Design review: a nanobody against a HigA family antidote protein

The starting design is a 118-residue nanobody (VHH) that sits across a mostly helical face of its target, a HigA family addiction module antidote protein from Actinomycetes. Every structure and binding effect described here is a computational prediction, not a measurement.

Target sequence: MSNSSTTTENDRIEPIHPGEILMEDFIEGFGITQNKLAVSIGVPPRRINEIVHGKRGITADTAIRLARYFGTSEEFWMNLQSHYELRTERRALMDQVEAITPLERT

Starting design: QWQLVESGGGLVQAGGSLRLSCTASGFTVSNYLMGWYRQTAGNEREWVAFIVKKGLAFYADSVKGRFTISRDNAKNTVYLQMNSLKPEDTAVYYCAALVRVSGGGRHWGQGTPVTVSS

Numbering runs sequentially along each chain and follows no antibody scheme. The centre of the interface is hydrophobic: binder L33 and L98 meet target F26, L98 also reaches target F30, and binder W47, F50 and F58 gather around target F76. In CDR2, V52 and L56 cover target I21 and I16 respectively, while K53 and K54 face the target's acidic E20, E24 and D25. In CDR3, R100 and R106 hydrogen-bond to the target backbone.

Step 1. With F58H and L98I, the binder is predicted to bind about as well as the starting design. Binder H58 keeps target F76 and L80 but gives up N79 and H83, while I98 keeps target F30 but leaves F26. The pose shifts, and the losses elsewhere include the backbone hydrogen bond from binder Y59 to target N79. These contacts appear dispensable. Neither edit is kept.

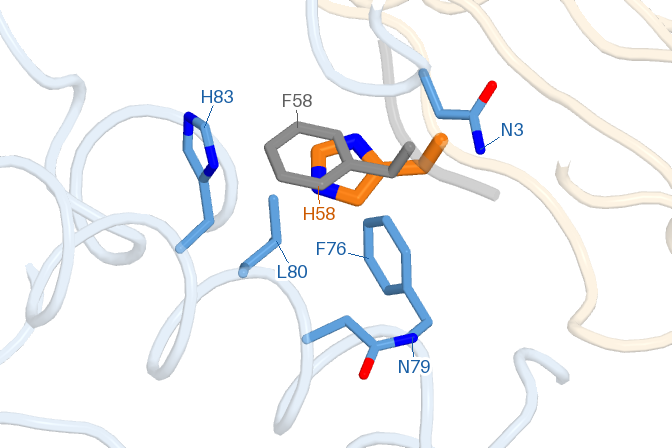
F58H near target F76, N79, L80 and H83, with the old side chain gray, the new one orange and target residues blue. Here and below, any dashes link polar atoms that lie close in one sampled model; the text counts only contacts that most of the models share.

Step 2. V52Y with G55K is likely, by the prediction, to be detrimental to binding. Binder V52 rests against target I21, and G55 only grazes target E9 and N10. The variant cannot be placed reliably, so its contacts are unknown. Both edits add bulk to CDR2, which makes crowding a plausible cause. The starting design stays.

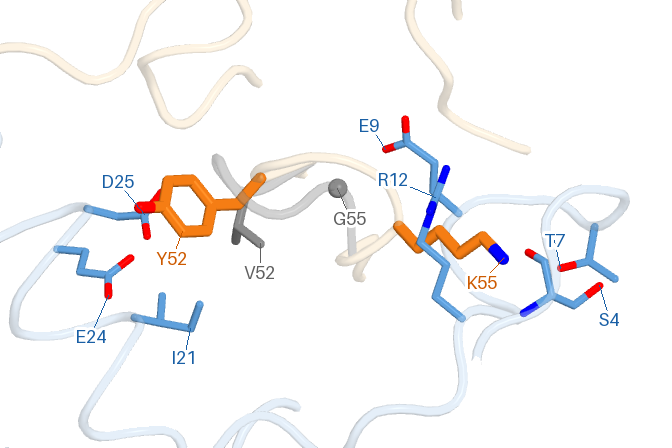
V52Y and G55K laid onto the earlier pose, near target E9, I21, E24 and D25.

Step 3. The variant with A57I and R106M shows essentially no change in computed affinity. Binder position 57 makes no lasting contact as either residue. Methionine cannot reproduce the hydrogen bonds from R106 to the backbone of target F70 and G71, and it finds no stable contact of its own. The arginine may therefore contribute little overall. Both edits are set aside.

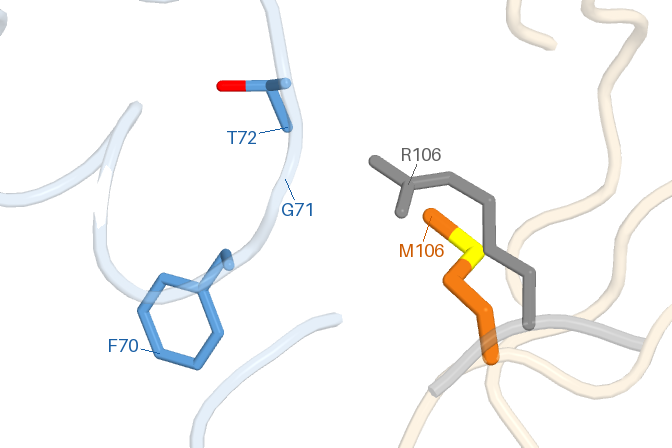
R106M beside target F70, G71 and T72.

Step 4. In silico, L98A should leave affinity about where it is. The binder's leucine lies against target F26 and F30, whereas alanine only just reaches F30. Binder F58 also loses target H83, and the bond from binder Y59 to target N79 disappears. A long side chain at 98 seems unnecessary, but the edit is not adopted here.

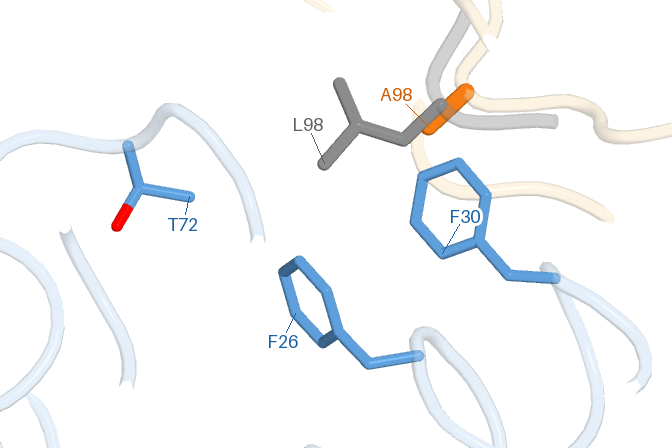
L98A with target F26, F30 and T72.

Step 5. The binder with L98A and V99T is expected to bind more avidly than the starting design. A98 now sits against target F30, and T99, like valine, merely brushes target G29 and F30. Binder F50 gains target F26 and binder R106 gains target F30, although hydrogen bonds to target G71 and N79 go. Since L98A alone is neutral, V99T makes the difference in this pairing, perhaps by changing how CDR3 settles. This becomes the best design so far.

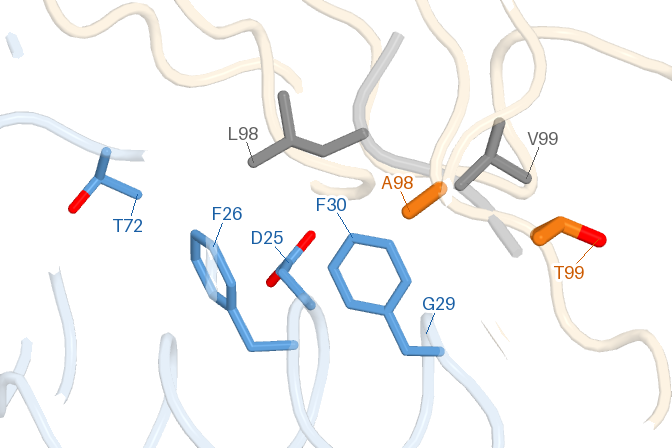
L98A and V99T near target F26, G29 and F30.

Step 6. With F50L and R100W, the modelled binder may well bind less avidly. Binder F50 spans target F26, T72 and F76, but leucine reaches only F76. W100 lies against target F30 and lacks the hydrogen bond that R100 now makes to the backbone of target E28. Thinner coverage of the hydrophobic centre is a reasonable explanation, though either edit could be responsible. Both are dropped.

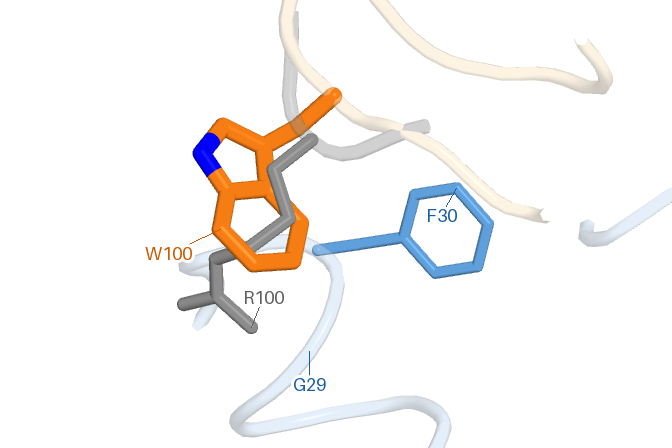
R100W near target G29 and F30, with the old binder laid onto the new pose.

Step 7. L33I with R100Y is predicted to be strongly detrimental relative to the best design so far. Beforehand, binder L33 fits against target D25 and F26, and R100 bonds to the backbone of target E28. Afterwards, no dependable pose emerges. Isoleucine branches closer to the backbone than leucine and may fit poorly, but its effect cannot be separated from the tyrosine's. Neither is kept.

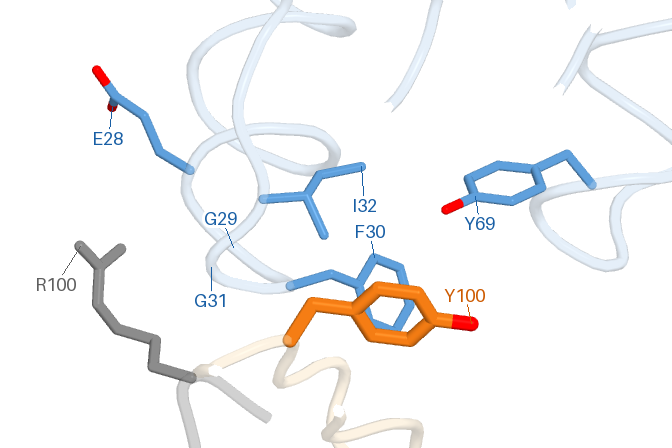
R100Y laid onto the earlier pose, near target E28, G29, F30 and G31.

Step 8. The variant with N31T and L33A shows a large loss in computed affinity. Binder N31 has no persistent contact to lose, whereas L33 touches target D25 and F26. The variant has no trustworthy placement to inspect, but suspicion falls on L33A, which would leave a gap over the target's aromatic ring. Both edits are discarded.

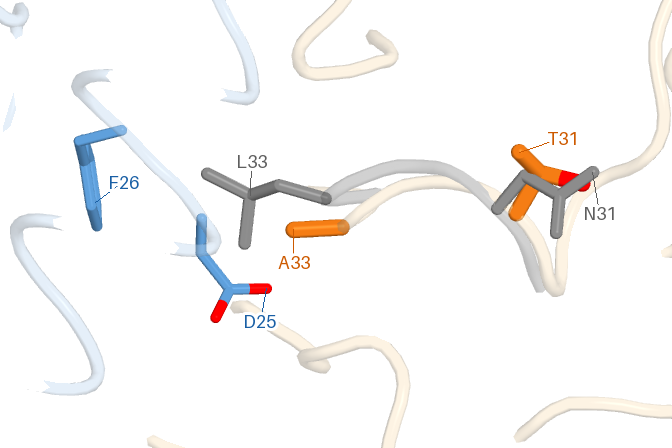
L33A and N31T laid onto the earlier pose, with target D25 and F26.

Step 9. In silico, A98Y with T99S should lower affinity. Binder Y98 meets target F30 as alanine does, and S99 gains a backbone-to-backbone hydrogen bond with target G29. However, the binder moves, and its R106 loses the bond to the backbone of target F70. The larger ring may be displacing the loop, though serine could also play a part. A98 and T99 stay.

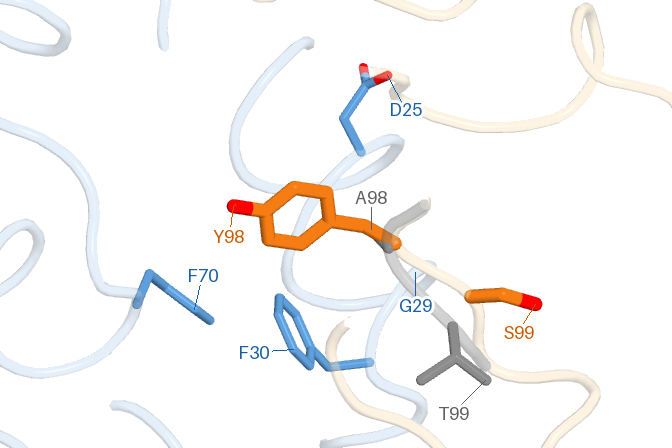
A98Y and T99S near target G29, F30 and F70, with the old binder laid onto the new pose.

Step 10. The binder with F58Y and R100K is predicted to bind more avidly than the best design so far. Y58 keeps the ring contacts with target F76 and L80. K100 trades arginine's bond to the backbone of target E28 for packing against target F30 and G31. Lysine's flexible chain may suit that edge, and tyrosine's hydroxyl may suit a partly exposed site, but neither edit can take sole credit. Both are carried forward.

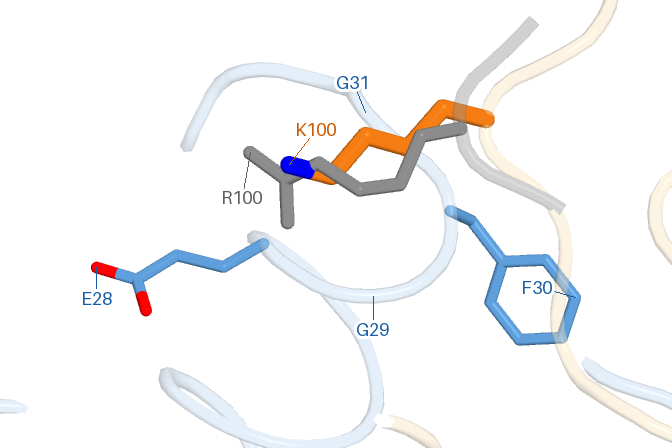
R100K beside target E28, G29, F30 and G31.

Step 11. With L33H, the binder is expected to bind far less avidly. Leucine's fit against target D25 and F26 gives way to a complex with no reliable arrangement. This single edit shows that binder position 33 is sensitive in its own right. Taken with the isoleucine and alanine variants, it suggests that the site needs both leucine's shape and its nonpolar character. L33 stays.

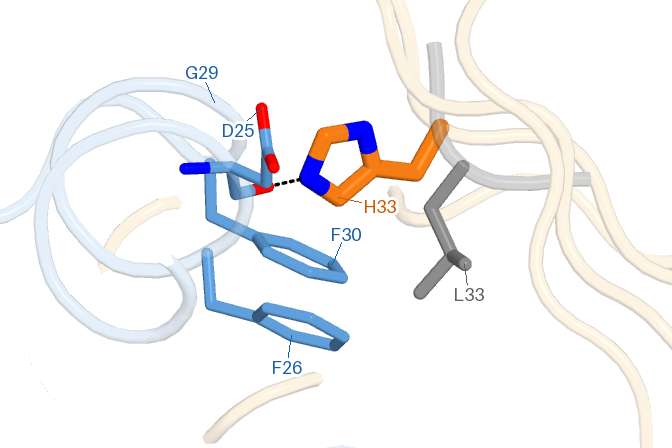
L33H with target D25, F26, G29 and F30.

Step 12. F50V is likely, in the prediction, to be severely detrimental to binding. The binder's phenylalanine bridges target F26, T72 and F76, and the valine variant cannot be positioned with confidence. Valine is hydrophobic but probably too short to span these residues, in line with leucine's reduced reach in step 6. F50 is retained.

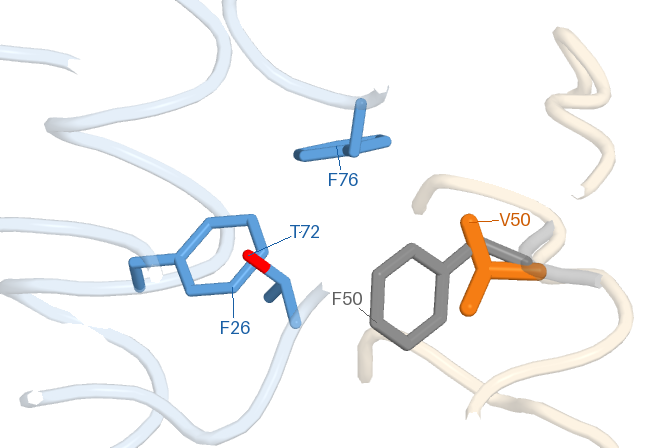
F50V laid onto the earlier pose, with target F26, T72 and F76.

Step 13. Variant V52Y, modelled against the target, shows a large loss in affinity. Binder V52 now nestles against target I21 and D25, while tyrosine yields no credible pose. This isolates an edit that was paired in step 2. Both results fit a space against the target helix that is too tight for a large ring. The edit is rejected.

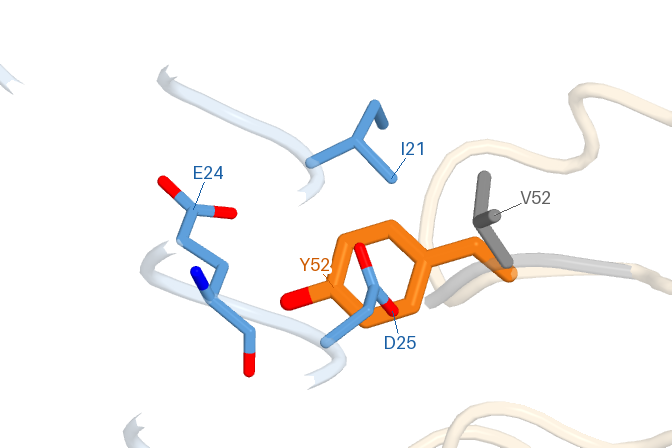
V52Y laid onto the earlier pose, beside target I21, E24 and D25.

Step 14. In silico, Y58F with R106Q should reduce affinity. Binder position 58 touches target F76 and L80 with or without its hydroxyl. Q106 still meets target F30 but lacks arginine's bond to the backbone of target F70. That bond is lost without penalty in step 3, so the contacts do not clearly explain the decline. Neither edit is kept.

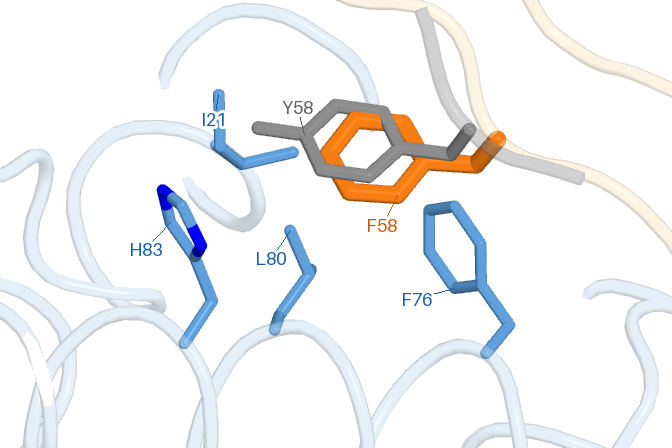
Y58F among target I21, F76, L80 and H83.

Step 15. The binder with K53R and R106N is computed to bind less avidly than the best design so far. R53 forms salt bridges with target D25 and E28 but loses lysine's packing and its bond to the backbone of target E24. The short N106 loses target F70 and hardly reaches F30, and the pose shifts. The added charge pairs apparently fail to offset these losses, and both edits are dropped.

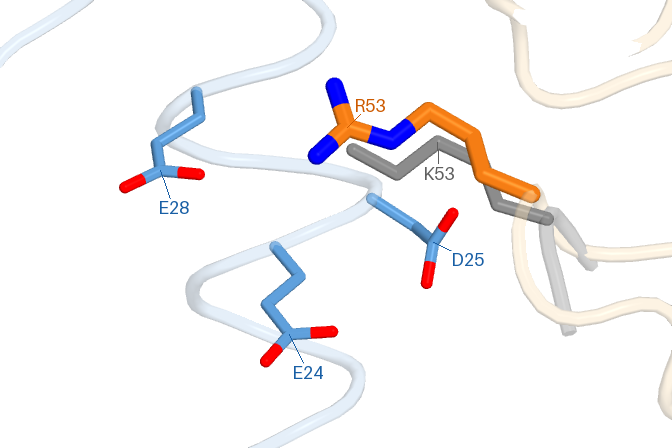
K53R facing target E24, D25 and E28.

Step 16. With F50W and T99G, the modelled binder may well bind far less avidly. W50 keeps target F26 and F76 but loses T72, and G99 only skims target G29. The binder repositions, and its D61 loses a hydrogen bond to target N79. Tryptophan may be too large for the centre, glycine may loosen CDR3, or both. Neither goes forward.

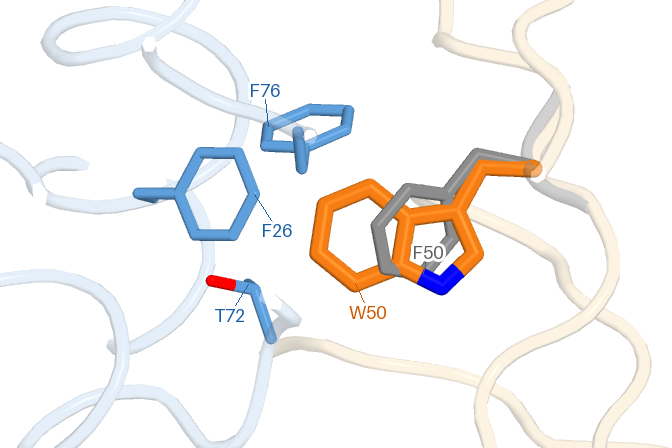
F50W near target F26, T72 and F76, with the old binder laid onto the new pose.

Step 17. R106W is predicted to be highly beneficial relative to the best design so far. Like arginine, the binder's tryptophan lies against target F30 and hydrogen-bonds to the backbone of target F70. Elsewhere, binder K53 gains a salt bridge with target E28. With the partners at 106 unchanged, the likely advantage is a broad, rigid ring that covers the phenylalanine without burying a charge. The edit is carried forward.

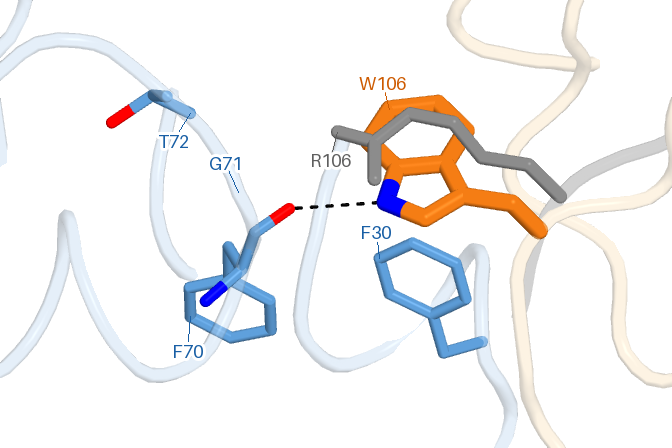
R106W with target F30, F70, G71 and T72.

Step 18. Variant W106F shows about the same computed affinity as the best design so far. Binder F106 stays against target F30 but has no side-chain donor for the backbone of target F70, and binder K100 picks up contact with F30. This suggests that aromatic packing matters more here than the hydrogen bond. W106 stays.

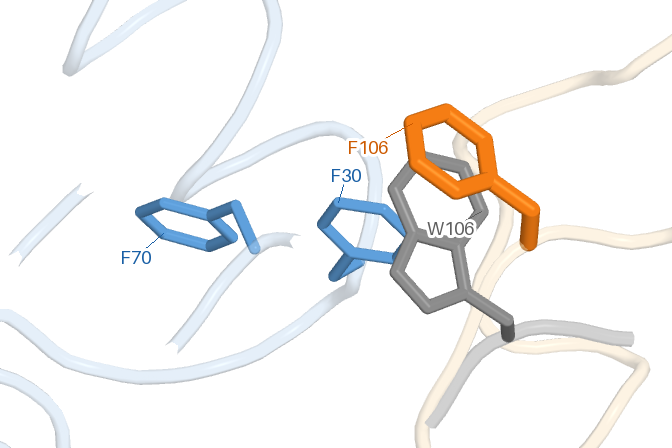
W106F beside target F30 and F70.

Step 19. In silico, A98F with T99S should lower affinity sharply. Binder F98 reaches target F26 as well as F30, while S99 remains as peripheral as threonine. The pose moves: binder F50 loses target F26, L33 loses target D25, and K53 loses its salt bridge to target E28. As in step 9, a ring at 98 may displace more useful contacts, but both variants also carry T99S, so the cause is not isolated. Both edits are discarded.

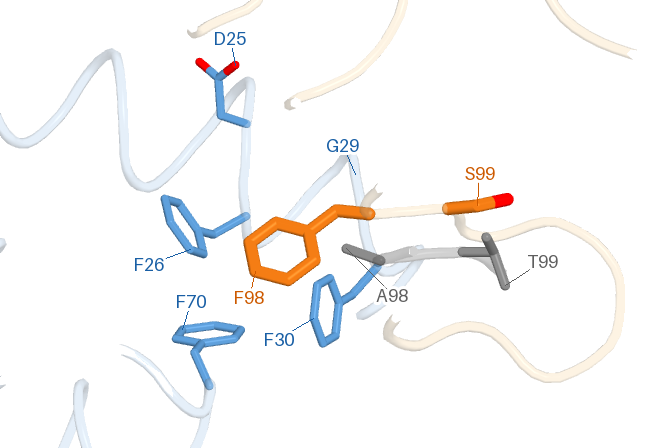
A98F and T99S near target D25, F26, G29 and F30.

The best design overall is the one from step 17, carrying F58Y, L98A, V99T, R100K and R106W. It is predicted to bind far better than the starting design, and its interface is modelled with confidence.

Final design: QWQLVESGGGLVQAGGSLRLSCTASGFTVSNYLMGWYRQTAGNEREWVAFIVKKGLAYYADSVKGRFTISRDNAKNTVYLQMNSLKPEDTAVYYCAAATKVSGGGWHWGQGTPVTVSS

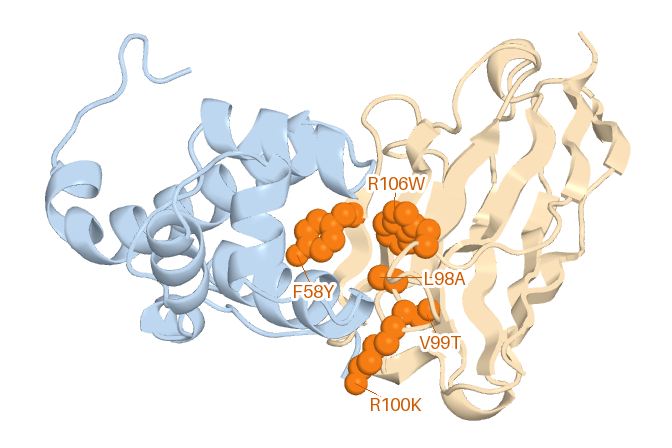
The whole final complex, with the target pale blue, the binder pale orange and the side chains that differ from the start as orange spheres.

The predictions favor a binder that covers target F26, F30 and F76 with closely sized hydrophobic side chains. On the binder, that means leucine at 33 against target D25 and F26, phenylalanine at 50 across target F26, T72 and F76, and a compact valine at 52 beside target I21. An aromatic residue at binder position 106, against target F30, gives the clearest predicted gain, with tryptophan and phenylalanine about equal. Binder W47 and Y58 complete the cover of target F76.

Around that centre, the predictions favor binder A98 paired with T99, and K100 introduced together with Y58. Binder K53 and K54 complement the target's acidic helix, although K54, like W47, is never varied. The edits to avoid most clearly are L33H, F50V and V52Y, each very damaging alone in the models. Other replacements at binder 33 and 50, aromatic rings at 98 or 100, serine or glycine at 99, arginine at 53 and amides at 106 also fare poorly, though only paired edits support that caution. Extra hydrogen bonds or salt bridges do not reliably improve predicted binding, particularly when the binder shifts as they form.